Substitutions in a nanobody modelled against a Xanthomonadales cytoplasmic protein

A lone phenylalanine, set on a loop in a surface rich in aspartate and glutamate, marked the site examined on a cytoplasmic protein from Xanthomonadales. The binder was a 117-residue nanobody (VHH). All structures and outcomes described here were computed, and none was measured.

Target sequence: MTQVQTRMSRTSELSFNRQALASSQIAVCVYCLKEFQPSRITEWVDEGSGGETALCPFCDIDAVAGFNGEVDSAWVADEHRKQLEYK

Starting nanobody: EVQLVESGGGLVQTGGSLRLSCTASGSISILRAMGWYRQVPGTQYELVAGIDDRGIIKYEDSVKGRFTISRDNAKNTLYLQMNSLKPEDTGMYYCAGRKMGRRTLSWGQGTQVTVSS

Backbone model:
Amino acid sequence: MTQVQTRMSRTSELSFNRQALASSQIAVCVYCLKEFQPSRITEWVDEGSGGETALCPFCDIDAVAGFNGEVDSAWVADEHRKQLEYK
Amino acid sequence: EVQLVESGGGLVQTGGSLRLSCTASGSISILRAMGWYRQVPGTQYELVAGIDDRGIIKYEDSVKGRFTISRDNAKNTLYLQMNSLKPEDTGMYYCAGRKMGRRTLSWGQGTQVTVSS
Repeated sequence: MTQVQTRMSRTSELSFNRQALASSQIAVCVYCLKEFQPSRITEWVDEGSGGETALCPFCDIDAVAGFNGEVDSAWVADEHRKQLEYK
Repeated sequence: EVQLVESGGGLVQTGGSLRLSCTASGSISILRAMGWYRQVPGTQYELVAGIDDRGIIKYEDSVKGRFTISRDNAKNTLYLQMNSLKPEDTGMYYCAGRKMGRRTLSWGQGTQVTVSS
């Protein structure tokens, strides 16, 4: 193996992820597939103290995941399909 | 608009248990996230426990290990099992939920939990 991708490519779940996103290098919306800096996130679900979920700054869907290093494109594609199938 | 109805509150002694239930007018399977909230004295609501449609769960620190949130899509019901209850847990408990992409929650009418010492 020339380089093992680090264990922490994805840093967050899709919900309750404010703290994880604050420490992430990049954010990806699995609904609209845009990649962006976590600092672009300005809207959060009103879930009370400590339990806030990001809304995508482009499509407004709460489907944002954080990553450090390489974005796991296979995981993102799979999550995208799930967002479309279970509505 | 989702309509939510809570039940299961009541009066219980310190150390006792209660199980709260919340039913929805539609299927809860369409809700991205649901949760239980309680009103802190002085009018602030706080998230007690939340769960999303993937099973990701968050608990308030003061209830970890004592409360368990669960979501049963087949019974169309959200539950909160409350064990080892303390007087500090006294309050009005609300079920709340939202669809994907909604910023704000739909709320039930609340159920009173009173824990006597």

Residues are numbered sequentially along each chain, without an antibody scheme, and belong to the binder unless assigned to the target. Initially, R32 in CDR1 and R98 in CDR3 formed salt bridges with target D62, while CDR2 lay along the target loop from E13 to F16. Each mutant was built from and compared with the best design so far, termed the reference.

Mutant 1. R98->I/M100->I yielded a binder predicted to grip the target far less firmly than the reference. In CDR3, R98 had rested on target V45 and paired with target D62, while M100 lay against target I61. The mutant could not be placed reliably. Removing a positive charge from an acidic site was a plausible cause, although the effects of the two substitutions were not separated.

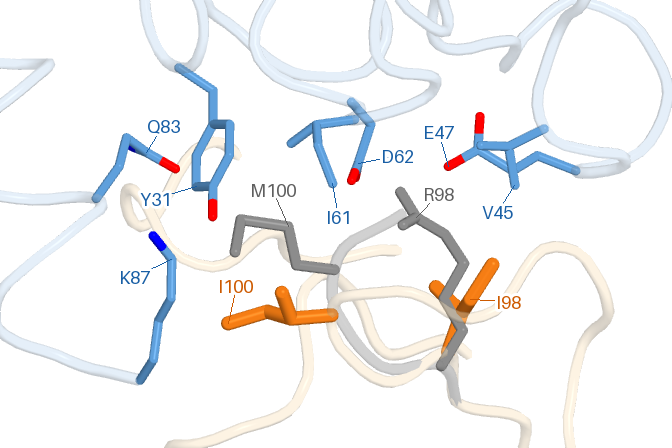
R98->I/M100->I laid onto the reference pose, with old side chains in gray, new ones in orange and target residues, including V45, I61 and D62, in blue. Only one of the repeated predictions is pictured each time, with dashes for its possible hydrogen bonds; the text follows the consensus of the predictions, so the two can differ.

Mutant 2. Following K58->L, predicted affinity decreased sharply. This CDR2 lysine had leaned on target F16, and with leucine no dependable binding arrangement emerged. Leucine is ordinarily a suitable partner for an aromatic ring, so the original contact did not explain the loss.

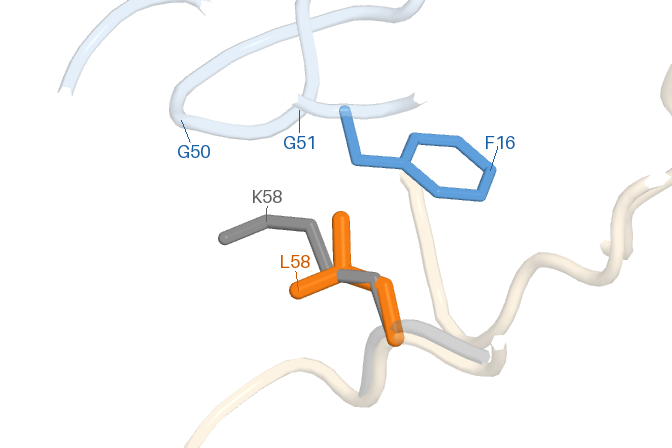
K58->L laid onto the reference pose, near target F16, G50 and G51.

Mutant 3. In the R98->K mutant, the modelled hold on the target was much weaker. The binder's position became uncertain even though its charge was preserved. This suggested that arginine's longer reach, or its flat, hydrogen-bonding guanidinium group, was needed to lie across target V45 and engage target D62.

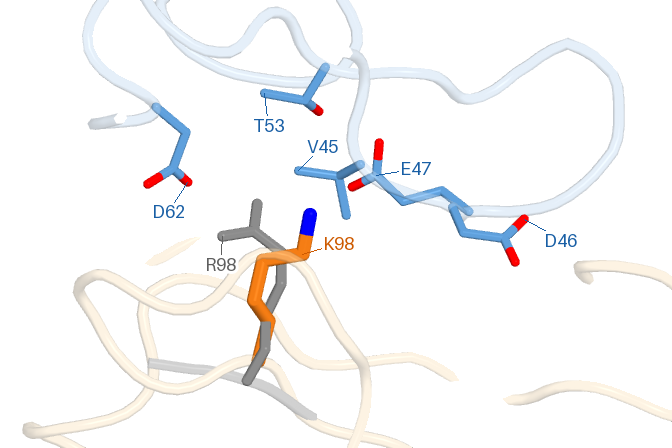
R98->K superposed on the reference pose, with target V45, E47 and D62.

Mutant 4. L105->K gave a binder expected to grip more firmly, and it became the reference. The CDR3 leucine had only grazed target D46, whereas lysine hydrogen-bonded to its backbone. Framework L47 gained contacts with target G48 and S49, and I56 reached target F16. Meanwhile, Y37 lost its packing against target E47, and R103 its backbone bond to target D46. The benefit may have come from a polar side chain in acidic surroundings or from this wider adjustment.

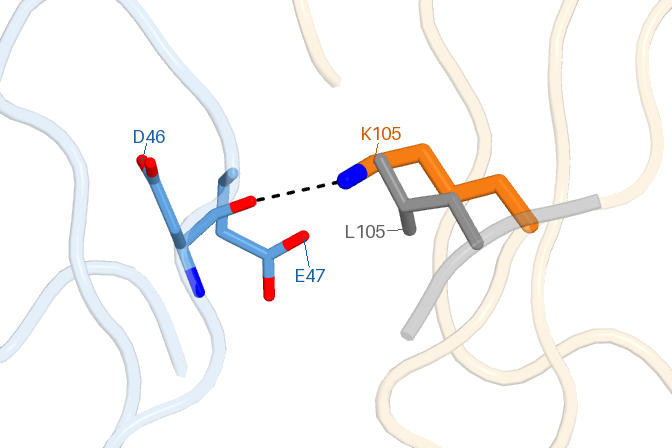
L105->K beside target D46 and E47.

Mutant 5. Computed affinity increased following I56->T/K58->L, and both CDR2 substitutions were carried forward. Threonine retained isoleucine's packing against target E13 and F16. Leucine kept lysine's contact with target F16 but not that with target G51. K58->L had been harmful alone in the starting design, so its effect apparently depended on T56, K105 or both.

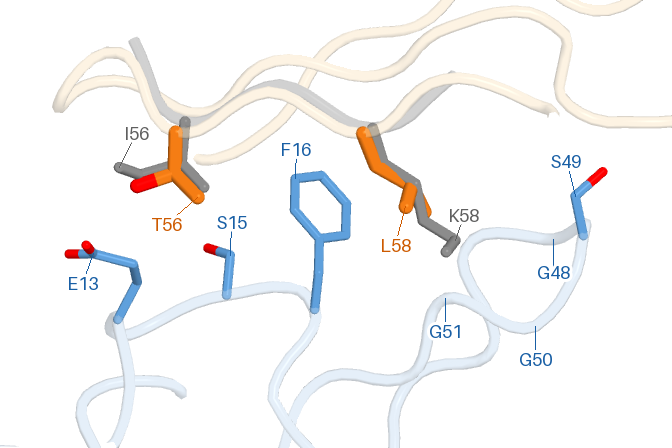
I56->T/K58->L with target E13, F16 and G51.

Mutant 6. With T56->W, the predicted hold was far weaker. Tryptophan met the same target residues as threonine, E13 and F16, leaving the loss unexplained by the contacts alone. The bulky indole may have been hard to accommodate against this loop.

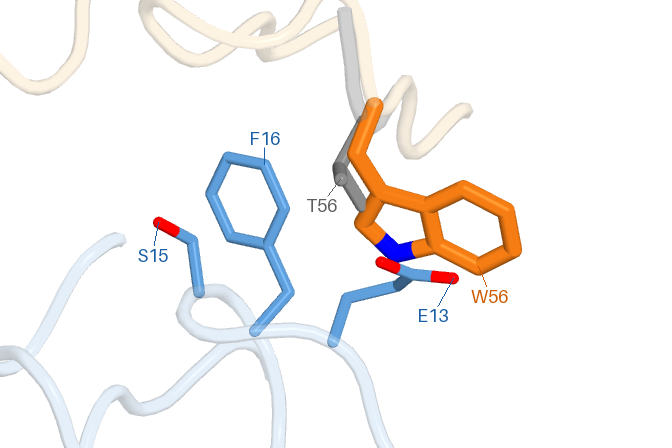
T56->W beside target E13, S15 and F16.

Mutant 7. R102->Y yielded a binder modelled to grip about as firmly as the reference, and it was not retained. Either side chain at this CDR3 position merely brushed target V45, consistent with a peripheral role. A new contact between M100 and target Y31 brought no evident advantage.

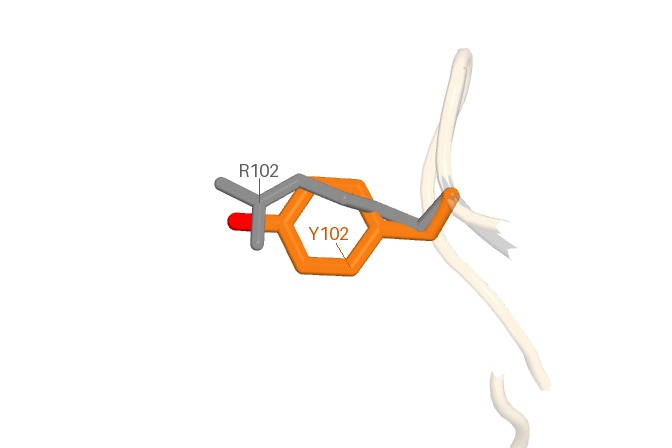
R102->Y, with no target residue near enough to be drawn.

Mutant 8. Following R54->E/I57->V, predicted affinity fell steeply. In the reference CDR2, R54 had lightly touched target L14, E79 and Q83, as I57 had target F16. The mutant bound in a different pose, with neither new residue in consistent contact. Repulsion between glutamate and target E79 was one possible cause, but a contribution from valine could not be excluded.

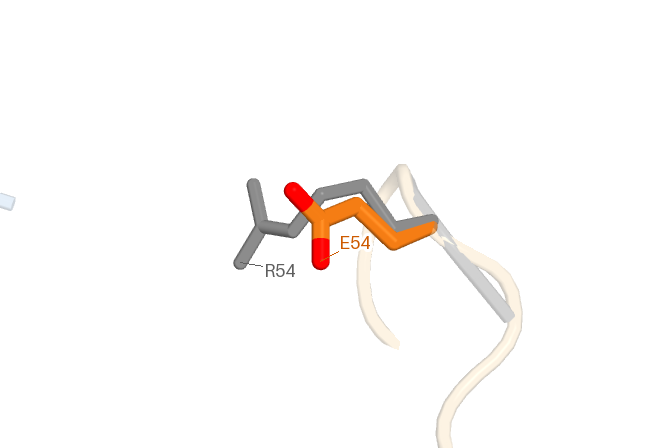
R54->E with the reference binder laid onto the new pose, and no target residue close enough to show.

Mutant 9. In the A33->L mutant, the computed hold was stronger, making it the new reference. The CDR1 alanine had scarcely reached target E47, whereas leucine packed against target F16 and E47. In addition, M100 met target Y31, and K105 formed a salt bridge with target E47. The larger hydrophobic side chain probably filled space between the aromatic ring and the glutamate.

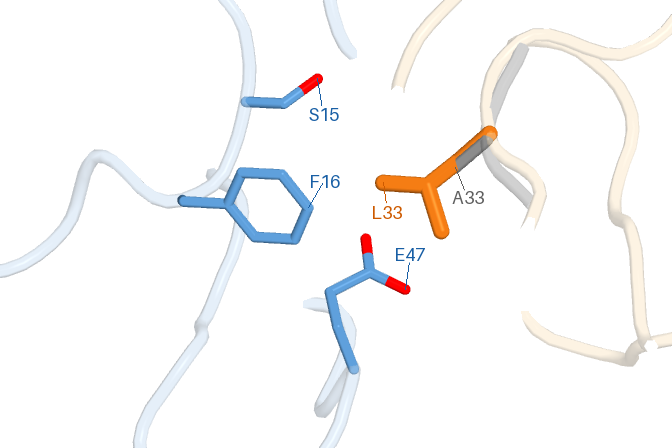
A33->L with target S15, F16 and E47.

Mutant 10. R98->Q produced a binder predicted to grip far less firmly. By this stage R98 formed salt bridges with target E47 as well as D62, while still lying on target V45. Glutamine gave no reliable model of the complex. Its neutral amide can donate hydrogen bonds but presumably could not replace a cation between carboxylates.

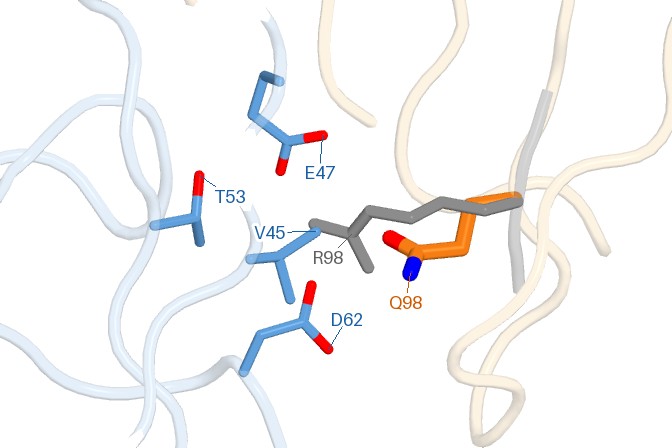
R98->Q laid onto the reference pose, with target V45, E47, T53 and D62.

Mutant 11. Modelled affinity dropped greatly following R98->N, and the binding mode was again unresolved. Asparagine is neutral and shorter still than glutamine. Together with the lysine result, this implied that target E47 and D62 called for arginine's shape as well as its charge.

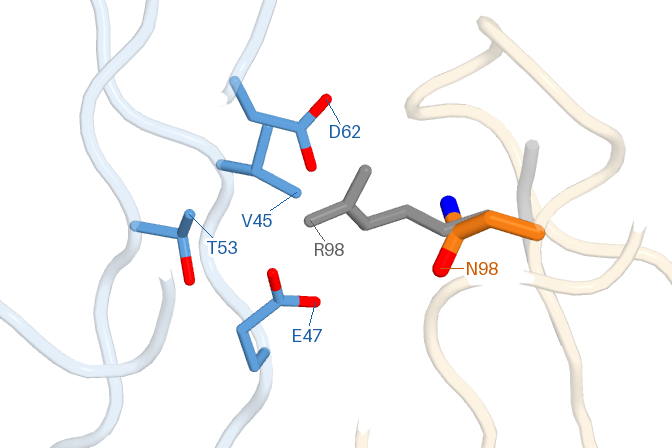
R98->N superposed on the reference pose, near target V45, E47 and D62.

Mutant 12. In the T56->N/L58->K mutant, the expected hold was weaker. Asparagine stayed against target E13 but lost target F16, while the restored lysine touched target F16 and G51. Poorer nonpolar coverage of the ring could have accounted for the decline, though neither substitution was isolated.

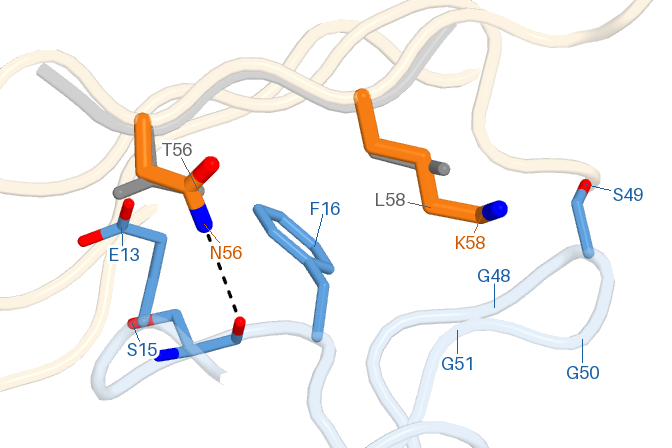
T56->N/L58->K with target E13, F16 and G51.

Mutant 13. D53->S/K105->S yielded a binder computed to grip about as firmly, so the reference stood. In CDR2, serine reproduced aspartate's hydrogen bond and packing with target Y86. S105 lacked lysine's salt bridge to target E47 and found no lasting partner. That bridge therefore appeared dispensable, at least alongside S53.

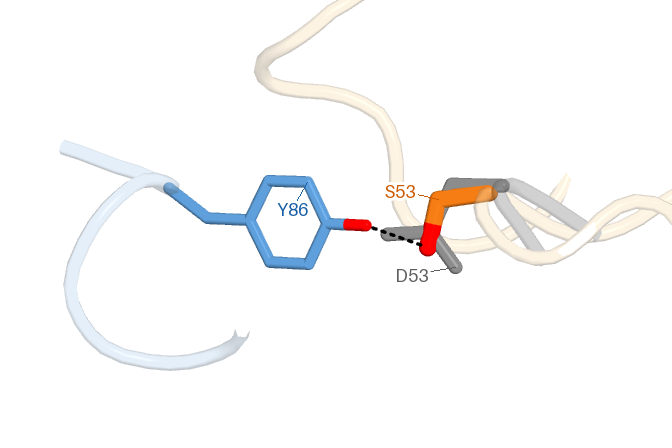
D53->S beside target Y86.

Mutant 14. Following G50->T, predicted affinity decreased markedly. The CDR2 glycine had made only glancing contact with target F16, and now both threonine and framework L47 pressed against it. However, packing was lost between L47 and target E47, D52 and target S15, and T56 and target F16. The added side chain seemed to reach the ring at the expense of its neighbours' fit.

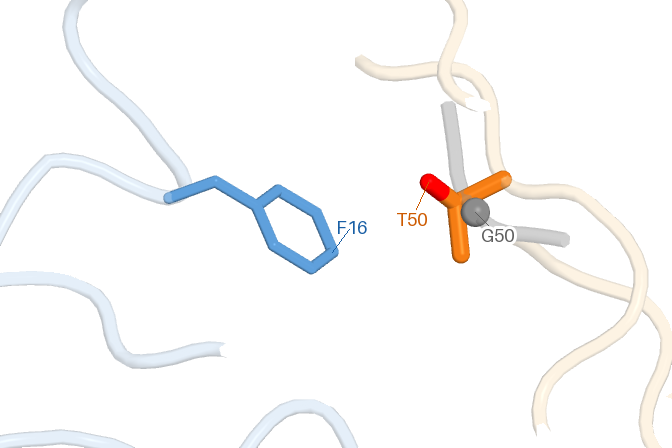
Binder G50->T beside target F16.

Mutant 15. In the R103->N mutant, the modelled hold was essentially unchanged, and the substitution was not adopted. The CDR3 arginine had paired with target E43 and rested on target L55, whereas asparagine made no persistent contact. Adjacent R102 took over the salt bridge to target E43, which may have offset the loss.

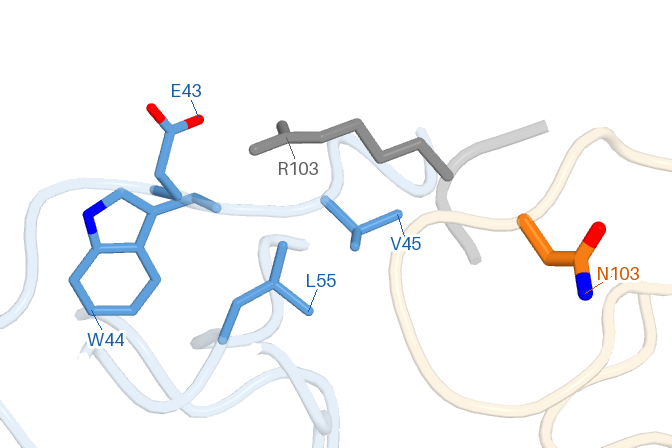
R103->N with target E43, W44, V45 and L55.

Mutant 16. S29->M/R32->N gave a binder expected to grip far less firmly. In CDR1, S29 had only skimmed target Y86, but R32 had bound the carboxylate and backbone of target D62 and hydrogen-bonded to target Q83. Neither replacement kept a stable contact. The pose shifted, parting M100 from target Y86 and R54 from the like-charged target K82. Loss of R32 was the likelier cause, although it was not tested alone.

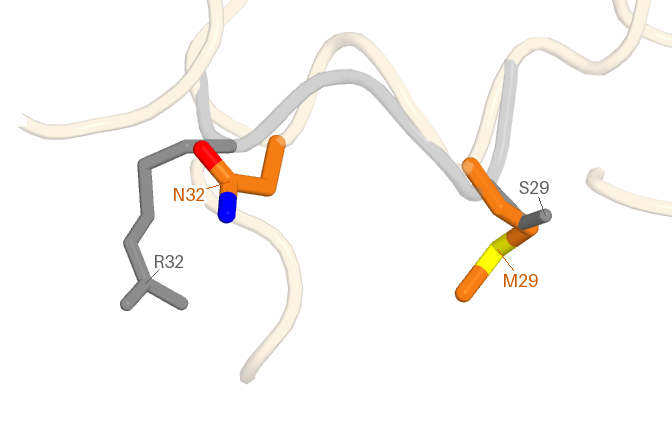
S29->M/R32->N with the reference binder laid onto the new pose, and no target residue within drawing range.

Mutant 17. Computed affinity decreased following D52->A. The CDR2 aspartate had packed against and hydrogen-bonded to target S15, whereas alanine hardly reached target S15 or F16. A hydrogen-bond acceptor thus seemed useful here, even a negatively charged one within a largely acidic site.

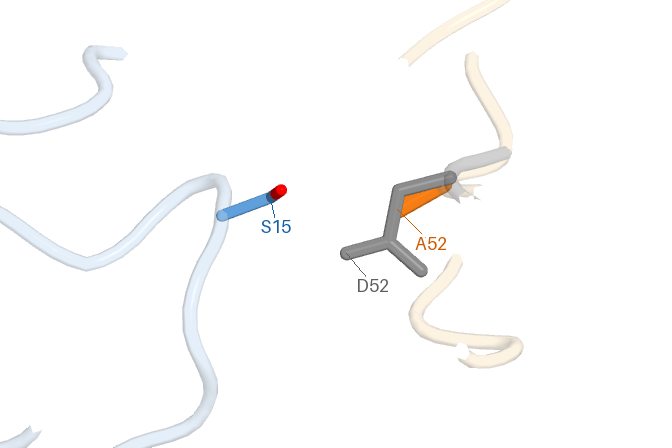
D52->A beside target S15.

Mutant 18. In the I30->Y/D53->Y mutant, the predicted hold was about the same, and the reference was kept. Position 30 in CDR1 remained marginal to the interface. Y53 still lay against target Y86 but hydrogen-bonded to target Q83 instead. R54 gained packing with target L14 while approaching the like-charged target R10, and M100 lost target Y86. These gains and losses may have cancelled.

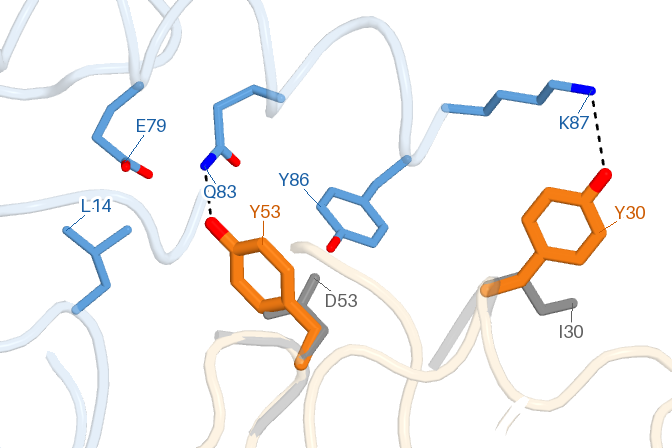
I30->Y/D53->Y with target L14, Q83, Y86 and K87.

The best design overall was mutant 9, which carried A33->L/I56->T/K58->L/L105->K. It was predicted to bind far better than the starting nanobody, and its interface was modelled with confidence.

Final nanobody: EVQLVESGGGLVQTGGSLRLSCTASGSISILRLMGWYRQVPGTQYELVAGIDDRGTILYEDSVKGRFTISRDNAKNTLYLQMNSLKPEDTGMYYCAGRKMGRRTKSWGQGTQVTVSS

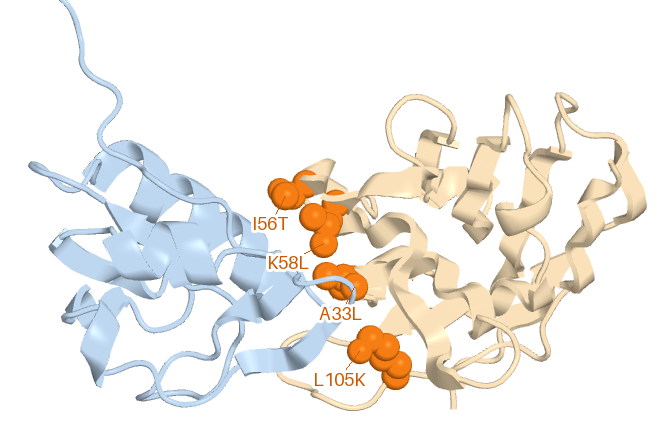
The whole final complex, with the target in pale blue, the binder in pale orange and side chains differing from the start as orange spheres.

Taken together, the predictions favored arginines directed at the acidic part of the site. R98, spanning target E47 and D62, tolerated none of the replacements tried, including lysine. R32 appeared to play a similar role at target D62 and Q83, though the evidence came from a double mutant. M100 supplied packing against target Y31, I61 and Y86, and the G101 backbone hydrogen-bonded to target D62.

Around target F16, the predictions favored moderately sized side chains: leucine at 33, and threonine at 56 combined with leucine at 58, with aspartate at 52 bonding to target S15. Positions 30, 53, 102, 103 and, in the later background, 105 accepted the alternatives tried without clear benefit. The changes to avoid, by these predictions, were replacing the central arginines, adding bulk at G50, placing tryptophan at 56, trimming D52 to alanine and, less certainly, reversing the charge of R54 opposite target E79.